Interviewer: The target is the nucleotide exchange factor GrpE from Omegavirus: MSLSRPSTPRKEPERQQVDTRPPGADDLDPVTVEKRIQELVEALDAALLEWRALFRAHKEADRNFDQAYALAKINVDKDVPYNDRGQYATLETMDEREAKDIALEAFKYAEERLDAIKKALSAWQSLSNSIRAAYLNAR

The starting nanobody, numbered sequentially, is: QVQLVESGGGLVQAGGSLRLSCAASGISFFFAEMAWYRQDPGKQRALVARILGLQRTDYDDSVKGRFTISRDNAKNTVHLQMNSLKPEDTAVYYCNAEDFKTDEDYWGQGTQVTVSS

Here is the predicted structure of the unmutated complex.
């Protein structure tokens, strides 16, 4: 039996900017609150897919740098002293290091965005619960 | 250690319902795509339903409208509510997790679902 997942294409969502502001004192309309919650839920799921893509890109760039660095050390000019091969490899792989750094920064940004969406969703859900409780108490 | 433990399978009459559950441990559950697969004798496992995040779901066409996948991120569980069961739903059902942080797939041991006429 294959232990790997069978491949099944997943429809990719369009990228969107979502407002992650927390609720304010003027956000008491229950219809508006529920709309914000649904928008944030959809944004969270989309941001998770983007996070996955950027995590994989970061890991690939890291692996590409490690490989390039190791090959540079192996292929160093025979006249370079052994103790200087790390410096040689560093100079030979600066482009791969830059790509690794860019991919890491993009991945960190995706994590921050997920966190912001999660926090906003929690805050709006808390407001929704308070509004519901106020209606129940008024009965 | 990653563990996926299925429960809720069994024998049921056609038209009946079952609820499968899968308790996950040792993974970053929020960052996992959870799924239910079925396996018929001599065939590869086939996707039944999957869920990513809070509400992003896909279903095989044969179960749309009858089965519902859901997850509880606080309890690290995923469920498959199986309604209007048919004899052709008879299979071994497997819980699956694709953990996005480790980029690895994990499988449960399977639970038998048998639907009698």

Every structure and outcome here is computed, and none is measured.

Would you keep or drop a mutant with Arg56→Trp in the binder's CDR2?

Designer: Keep it; predicted binding improves, making it the incumbent. Arginine lies against the target's Asp45 and Leu49. Tryptophan retains the backbone hydrogen bond to Asp45 and trades Leu49 for the target's Lys11, Glu12 and Pro13. A broad, neutral ring probably suits that lysine-bearing loop better than another positive charge.

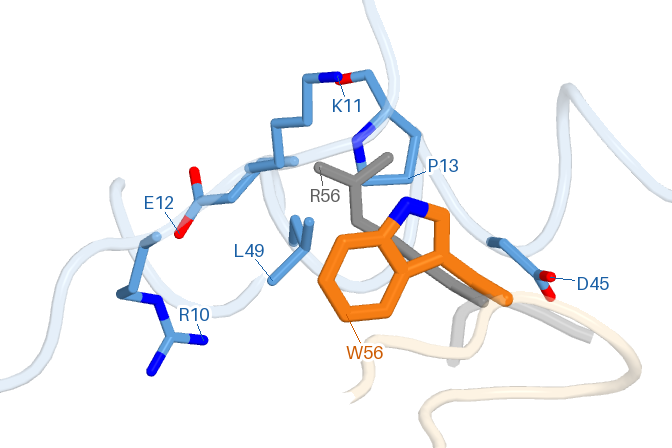
Arg56→Trp near target Lys11, Pro13 and Asp45, with the old side chain gray, the new orange and the target blue. Throughout, dashed lines are the polar contacts of just the one model drawn; some don't hold up in repeat predictions, and the text doesn't count them.

Interviewer: Do Leu54→Val and Gln55→Trp, also in CDR2, make a weaker or stronger partner?

Designer: Weaker, the model suggests. Both original residues touch the target's Val41 and hydrogen-bond through their backbones to its Asp45. The mutant has no reliable placement, so contacts cannot explain the decline.

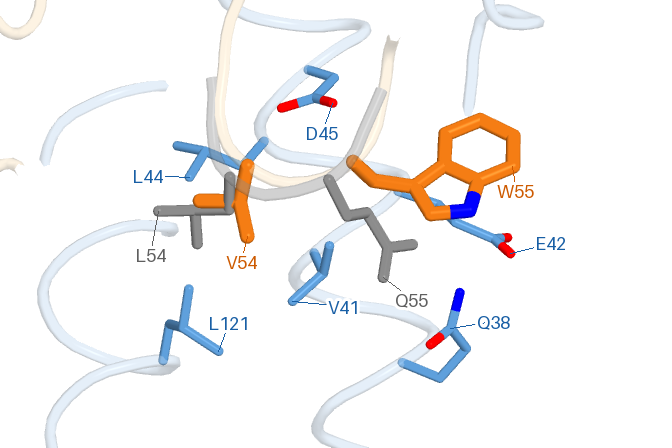
Leu54→Val and Gln55→Trp near target Val41, Leu44 and Asp45.

Interviewer: Could Leu52→Thr in CDR2 with Asp105→Glu in CDR3 boost affinity?

Designer: No, predicted binding falls sharply. The binder's Leu52 meets the target's Leu48 and Leu49, and its Asp105 forms a salt bridge with target Arg5. Threonine offers less oily surface and glutamate moves the charge outward, but the mutant's position is uncertain and neither swap is isolated.

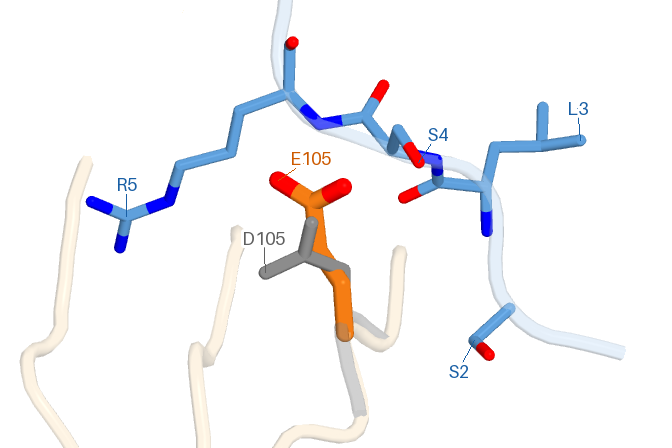
Asp105→Glu near target Arg5, overlaid on the earlier design's pose.

Interviewer: Should Phe30→Ile with Phe31→Asn, in CDR1, keep, gain or lose binding?

Designer: It is expected to lose binding. Between them, the phenylalanines cover the target's Leu44, Leu48, Trp51, Leu114 and Lys118. Their replacements reach only Lys118, asparagine through a hydrogen bond, which probably cannot repay uncovering that hydrophobic patch.

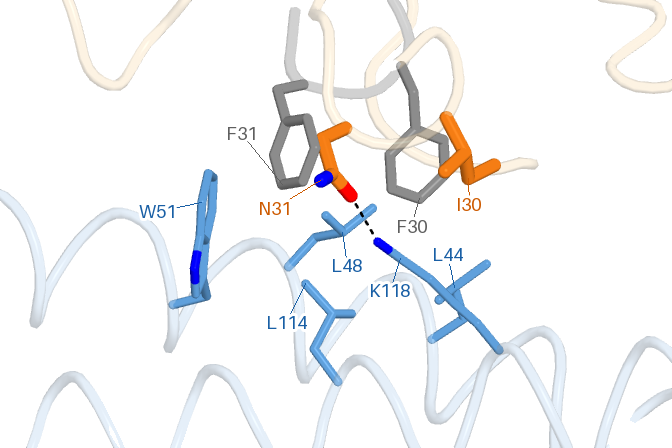
Phe30→Ile and Phe31→Asn near target Leu48, Trp51 and Lys118.

Interviewer: Would you keep or drop Gln55→Trp alone?

Designer: Drop it; modelled binding suffers. Tryptophan retains glutamine's contacts with target Val41 and Asp45 and adds Gln38 and Glu42, but the binder's Phe31 leaves target Leu114. The local gain may come at CDR1's expense.

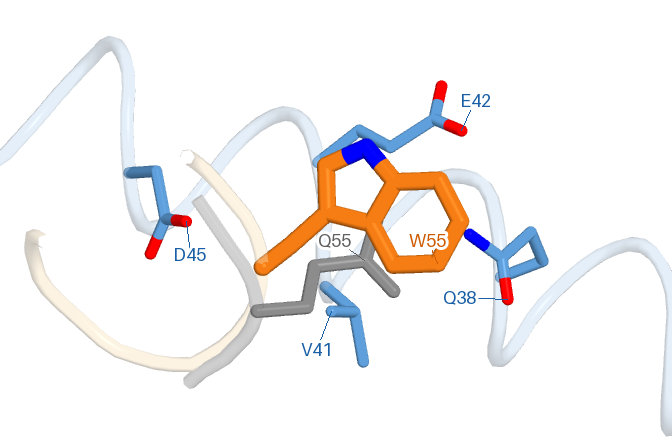
Gln55→Trp near target Gln38, Val41 and Glu42.

Interviewer: Is Lys101→Leu, in CDR3, a weaker or stronger partner?

Designer: Neither, by prediction, so the incumbent stays. Lysine rests against the target's Trp51, and leucine reaches its Phe55 too. However, the binder shifts, making and breaking contacts elsewhere, which may cancel any benefit.

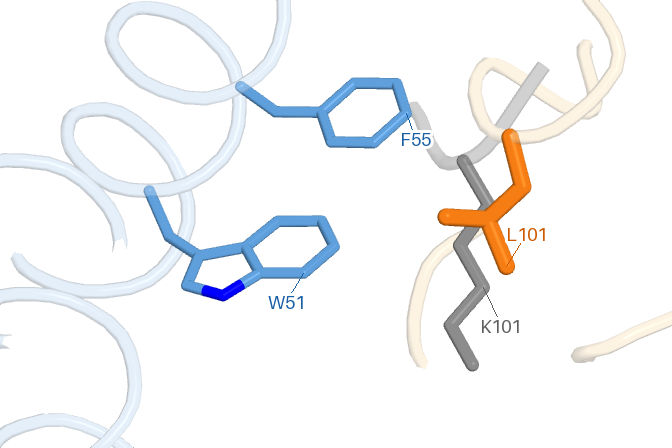
Lys101→Leu near target Trp51 and Phe55.

Interviewer: Could Ser28→Asp in CDR1 boost binding?

Designer: Yes, the model favors it, and it becomes the incumbent. Neither residue touches the target consistently, and the binder's Phe100 even loses target Trp51. The contacts don't explain this gain.

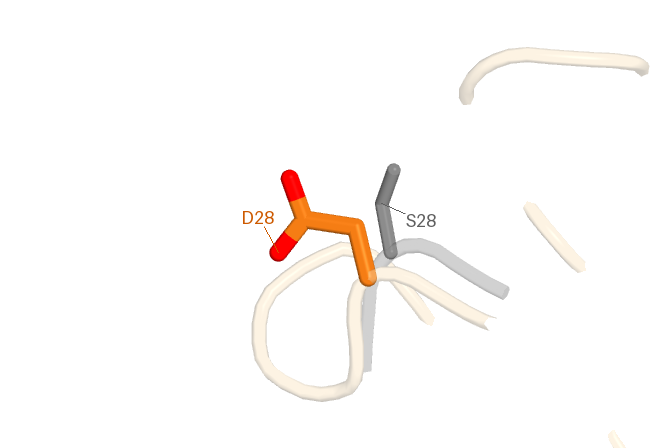
Ser28→Asp, with no target residue close enough to draw.

Interviewer: Does Asn96→Glu, at the base of CDR3, keep, gain or lose binding?

Designer: It is expected to keep about the same binding, so the incumbent stands. Asparagine hydrogen-bonds to the target's Arg5, whereas glutamate finds no lasting partner despite its complementary charge. That hydrogen bond seems dispensable.

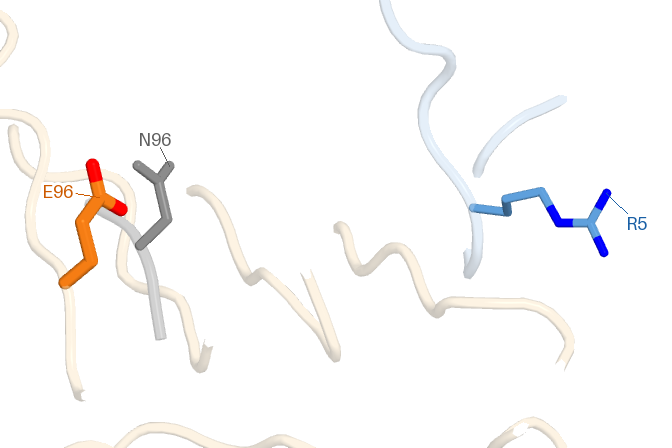
Asn96→Glu near target Arg5.

Interviewer: With the binder's Asp28 in place, would you keep or drop Leu54→Val plus Gln55→Trp?

Designer: Keep it; predicted binding improves, and this is the new incumbent. Valine preserves leucine's contacts with target Val41 and Leu44, tryptophan adds Glu42, and both backbones still bond to Asp45. The binder's Gly53 now bonds to Asp45 too, while its Tyr37 gains a hydrogen bond to target Arg5.

The smaller valine may help the loop settle around tryptophan. Yet the same pair fares worse with Ser28, so the benefit depends on background, for reasons the contacts don't reveal.

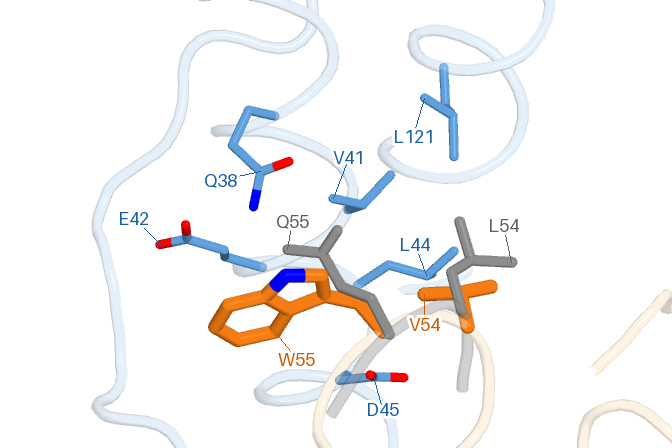
Leu54→Val and Gln55→Trp near target Val41, Glu42 and Asp45.

Interviewer: Does Phe30→Leu make a weaker or stronger partner?

Designer: Much weaker, in the model. Phenylalanine spans the target's Leu44, Leu48, Leu114 and Lys118; leucine misses Leu44 and Leu114. The binder's Gly53 also loses its bond to target Asp45. Being hydrophobic seems insufficient here without the ring's breadth.

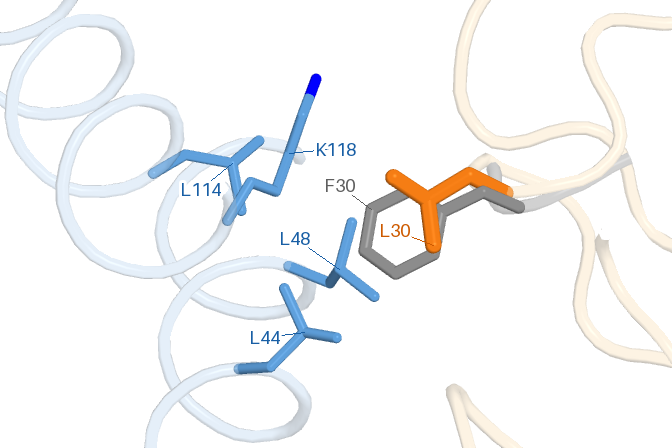
Phe30→Leu near target Leu44, Leu48, Leu114 and Lys118.

Interviewer: Could Phe30→Met with Gly53→Asp boost affinity?

Designer: No, computed binding drops steeply, and no dependable arrangement emerges. Methionine gives up the ring, while aspartate puts a negative charge where glycine's backbone bonds to the target's acidic Asp45. Either could be responsible.

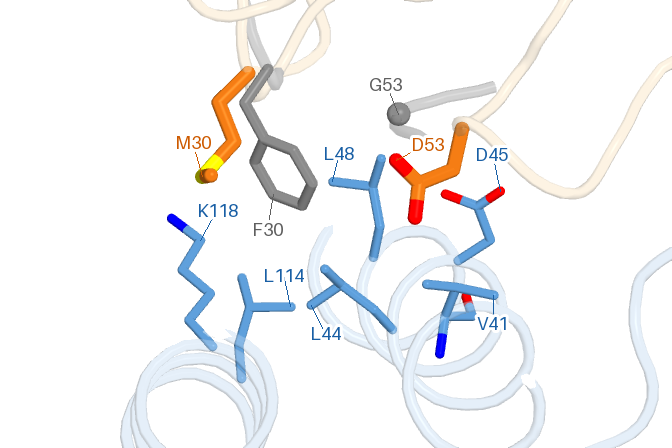
Phe30→Met and Gly53→Asp near target Asp45 and Leu48, overlaid on the earlier design's pose.

Interviewer: Would Phe100→Gly in CDR3 keep, gain or lose binding?

Designer: It is predicted to lose a great deal. Phenylalanine lies across the target's Leu48, Leu49 and Arg52, and the glycine mutant cannot be placed with confidence. Removing the side chain probably removes an anchor and may loosen the loop.

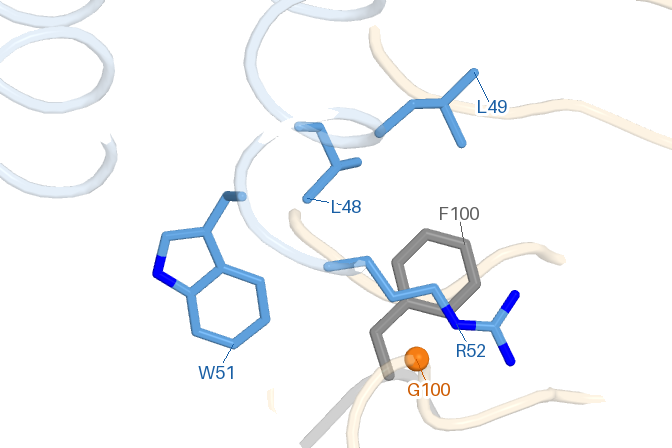
Phe100→Gly near target Leu48, Leu49 and Arg52, overlaid on the earlier design's pose.

Interviewer: Would you keep or drop Asp58→Asn in CDR2 with Asp105→Gly?

Designer: Drop it; predicted binding suffers. The binder's Asp58 only grazes target Pro9, its Asp105 rests against target Arg5, and neither replacement holds a contact. The binder's Glu33 and Tyr37 also lose their bonds to Arg5. Removing two acids plausibly weakens attraction to this basic segment.

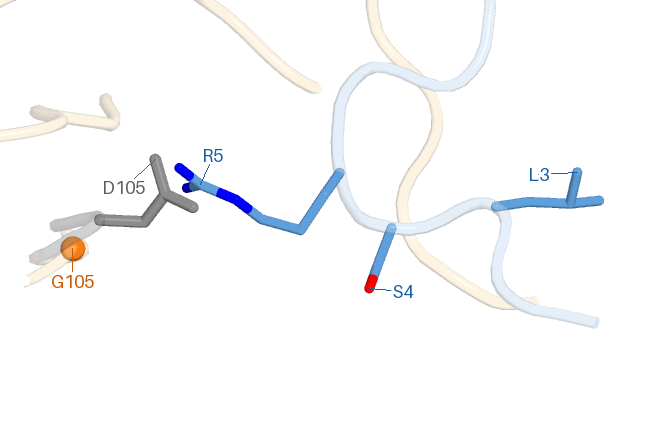
Asp105→Gly near target Leu3, Ser4 and Arg5.

Interviewer: Do Asn96→Asp and Phe100→Met make a weaker or stronger partner?

Designer: Weaker, according to the prediction. Aspartate turns a glancing contact with target Arg5 into a salt bridge, but the binder's Tyr37 loses its hydrogen bond there. Methionine keeps the target's Leu48 and Arg52 while missing Leu49. Those losses may outweigh the new bridge.

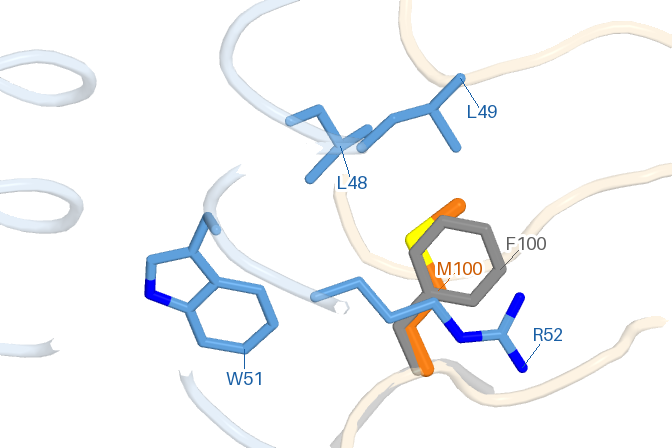
Phe100→Met near target Leu48, Leu49 and Arg52.

Interviewer: Could Trp56→Leu with Phe100→Leu boost binding?

Designer: No, modelled binding is far poorer. At binder position 56, leucine picks up target Leu49 but loses Lys11 and the backbone bond to Asp45. At position 100, it keeps only target Arg52. Both rings seem to cover surface that leucine cannot, though their shares of the loss are unknown.

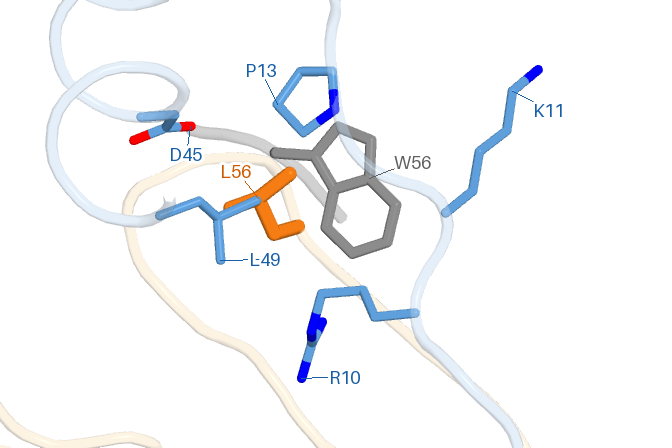
Trp56→Leu near target Arg10, Lys11, Pro13 and Asp45.

Interviewer: Which design comes out best overall?

Designer: The incumbent carrying Ser28→Asp, Leu54→Val, Gln55→Trp and Arg56→Trp. It has a confidently modelled interface and is predicted to bind far better than the start.

Its sequence is: QVQLVESGGGLVQAGGSLRLSCAASGIDFFFAEMAWYRQDPGKQRALVARILGVWWTDYDDSVKGRFTISRDNAKNTVHLQMNSLKPEDTAVYYCNAEDFKTDEDYWGQGTQVTVSS

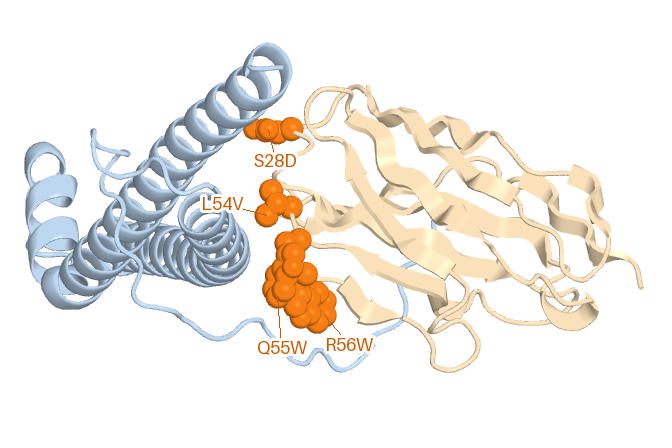
The final complex, with the target pale blue, the binder pale orange and the changed side chains as orange spheres.

Interviewer: What does this target want from a binder?

Designer: The predictions favor aromatic rings over the target's hydrophobic helical patch around Leu48. The binder's Phe30 and Phe100 have the clearest support, with Phe31 alongside.

In CDR2, they favor Trp56 against the target's Arg10 to Pro13 loop, a hydrophobic Leu52, and backbone hydrogen bonds from positions 53 to 56 to target Asp45. Val54 and Trp55 help as a pair once Asp28 is present, and Asp28 helps without any steady contact.

The target's Arg5, Arg10, Arg52 and Arg56 are met by the binder's acidic Glu33, Glu98, Asp103 and Asp105, although mutants adding an acid at position 96 bring no predicted gain.

The predictions disfavor shrinking the aromatic anchors and, less certainly because those swaps come in pairs, stripping away acids or placing one beside target Asp45.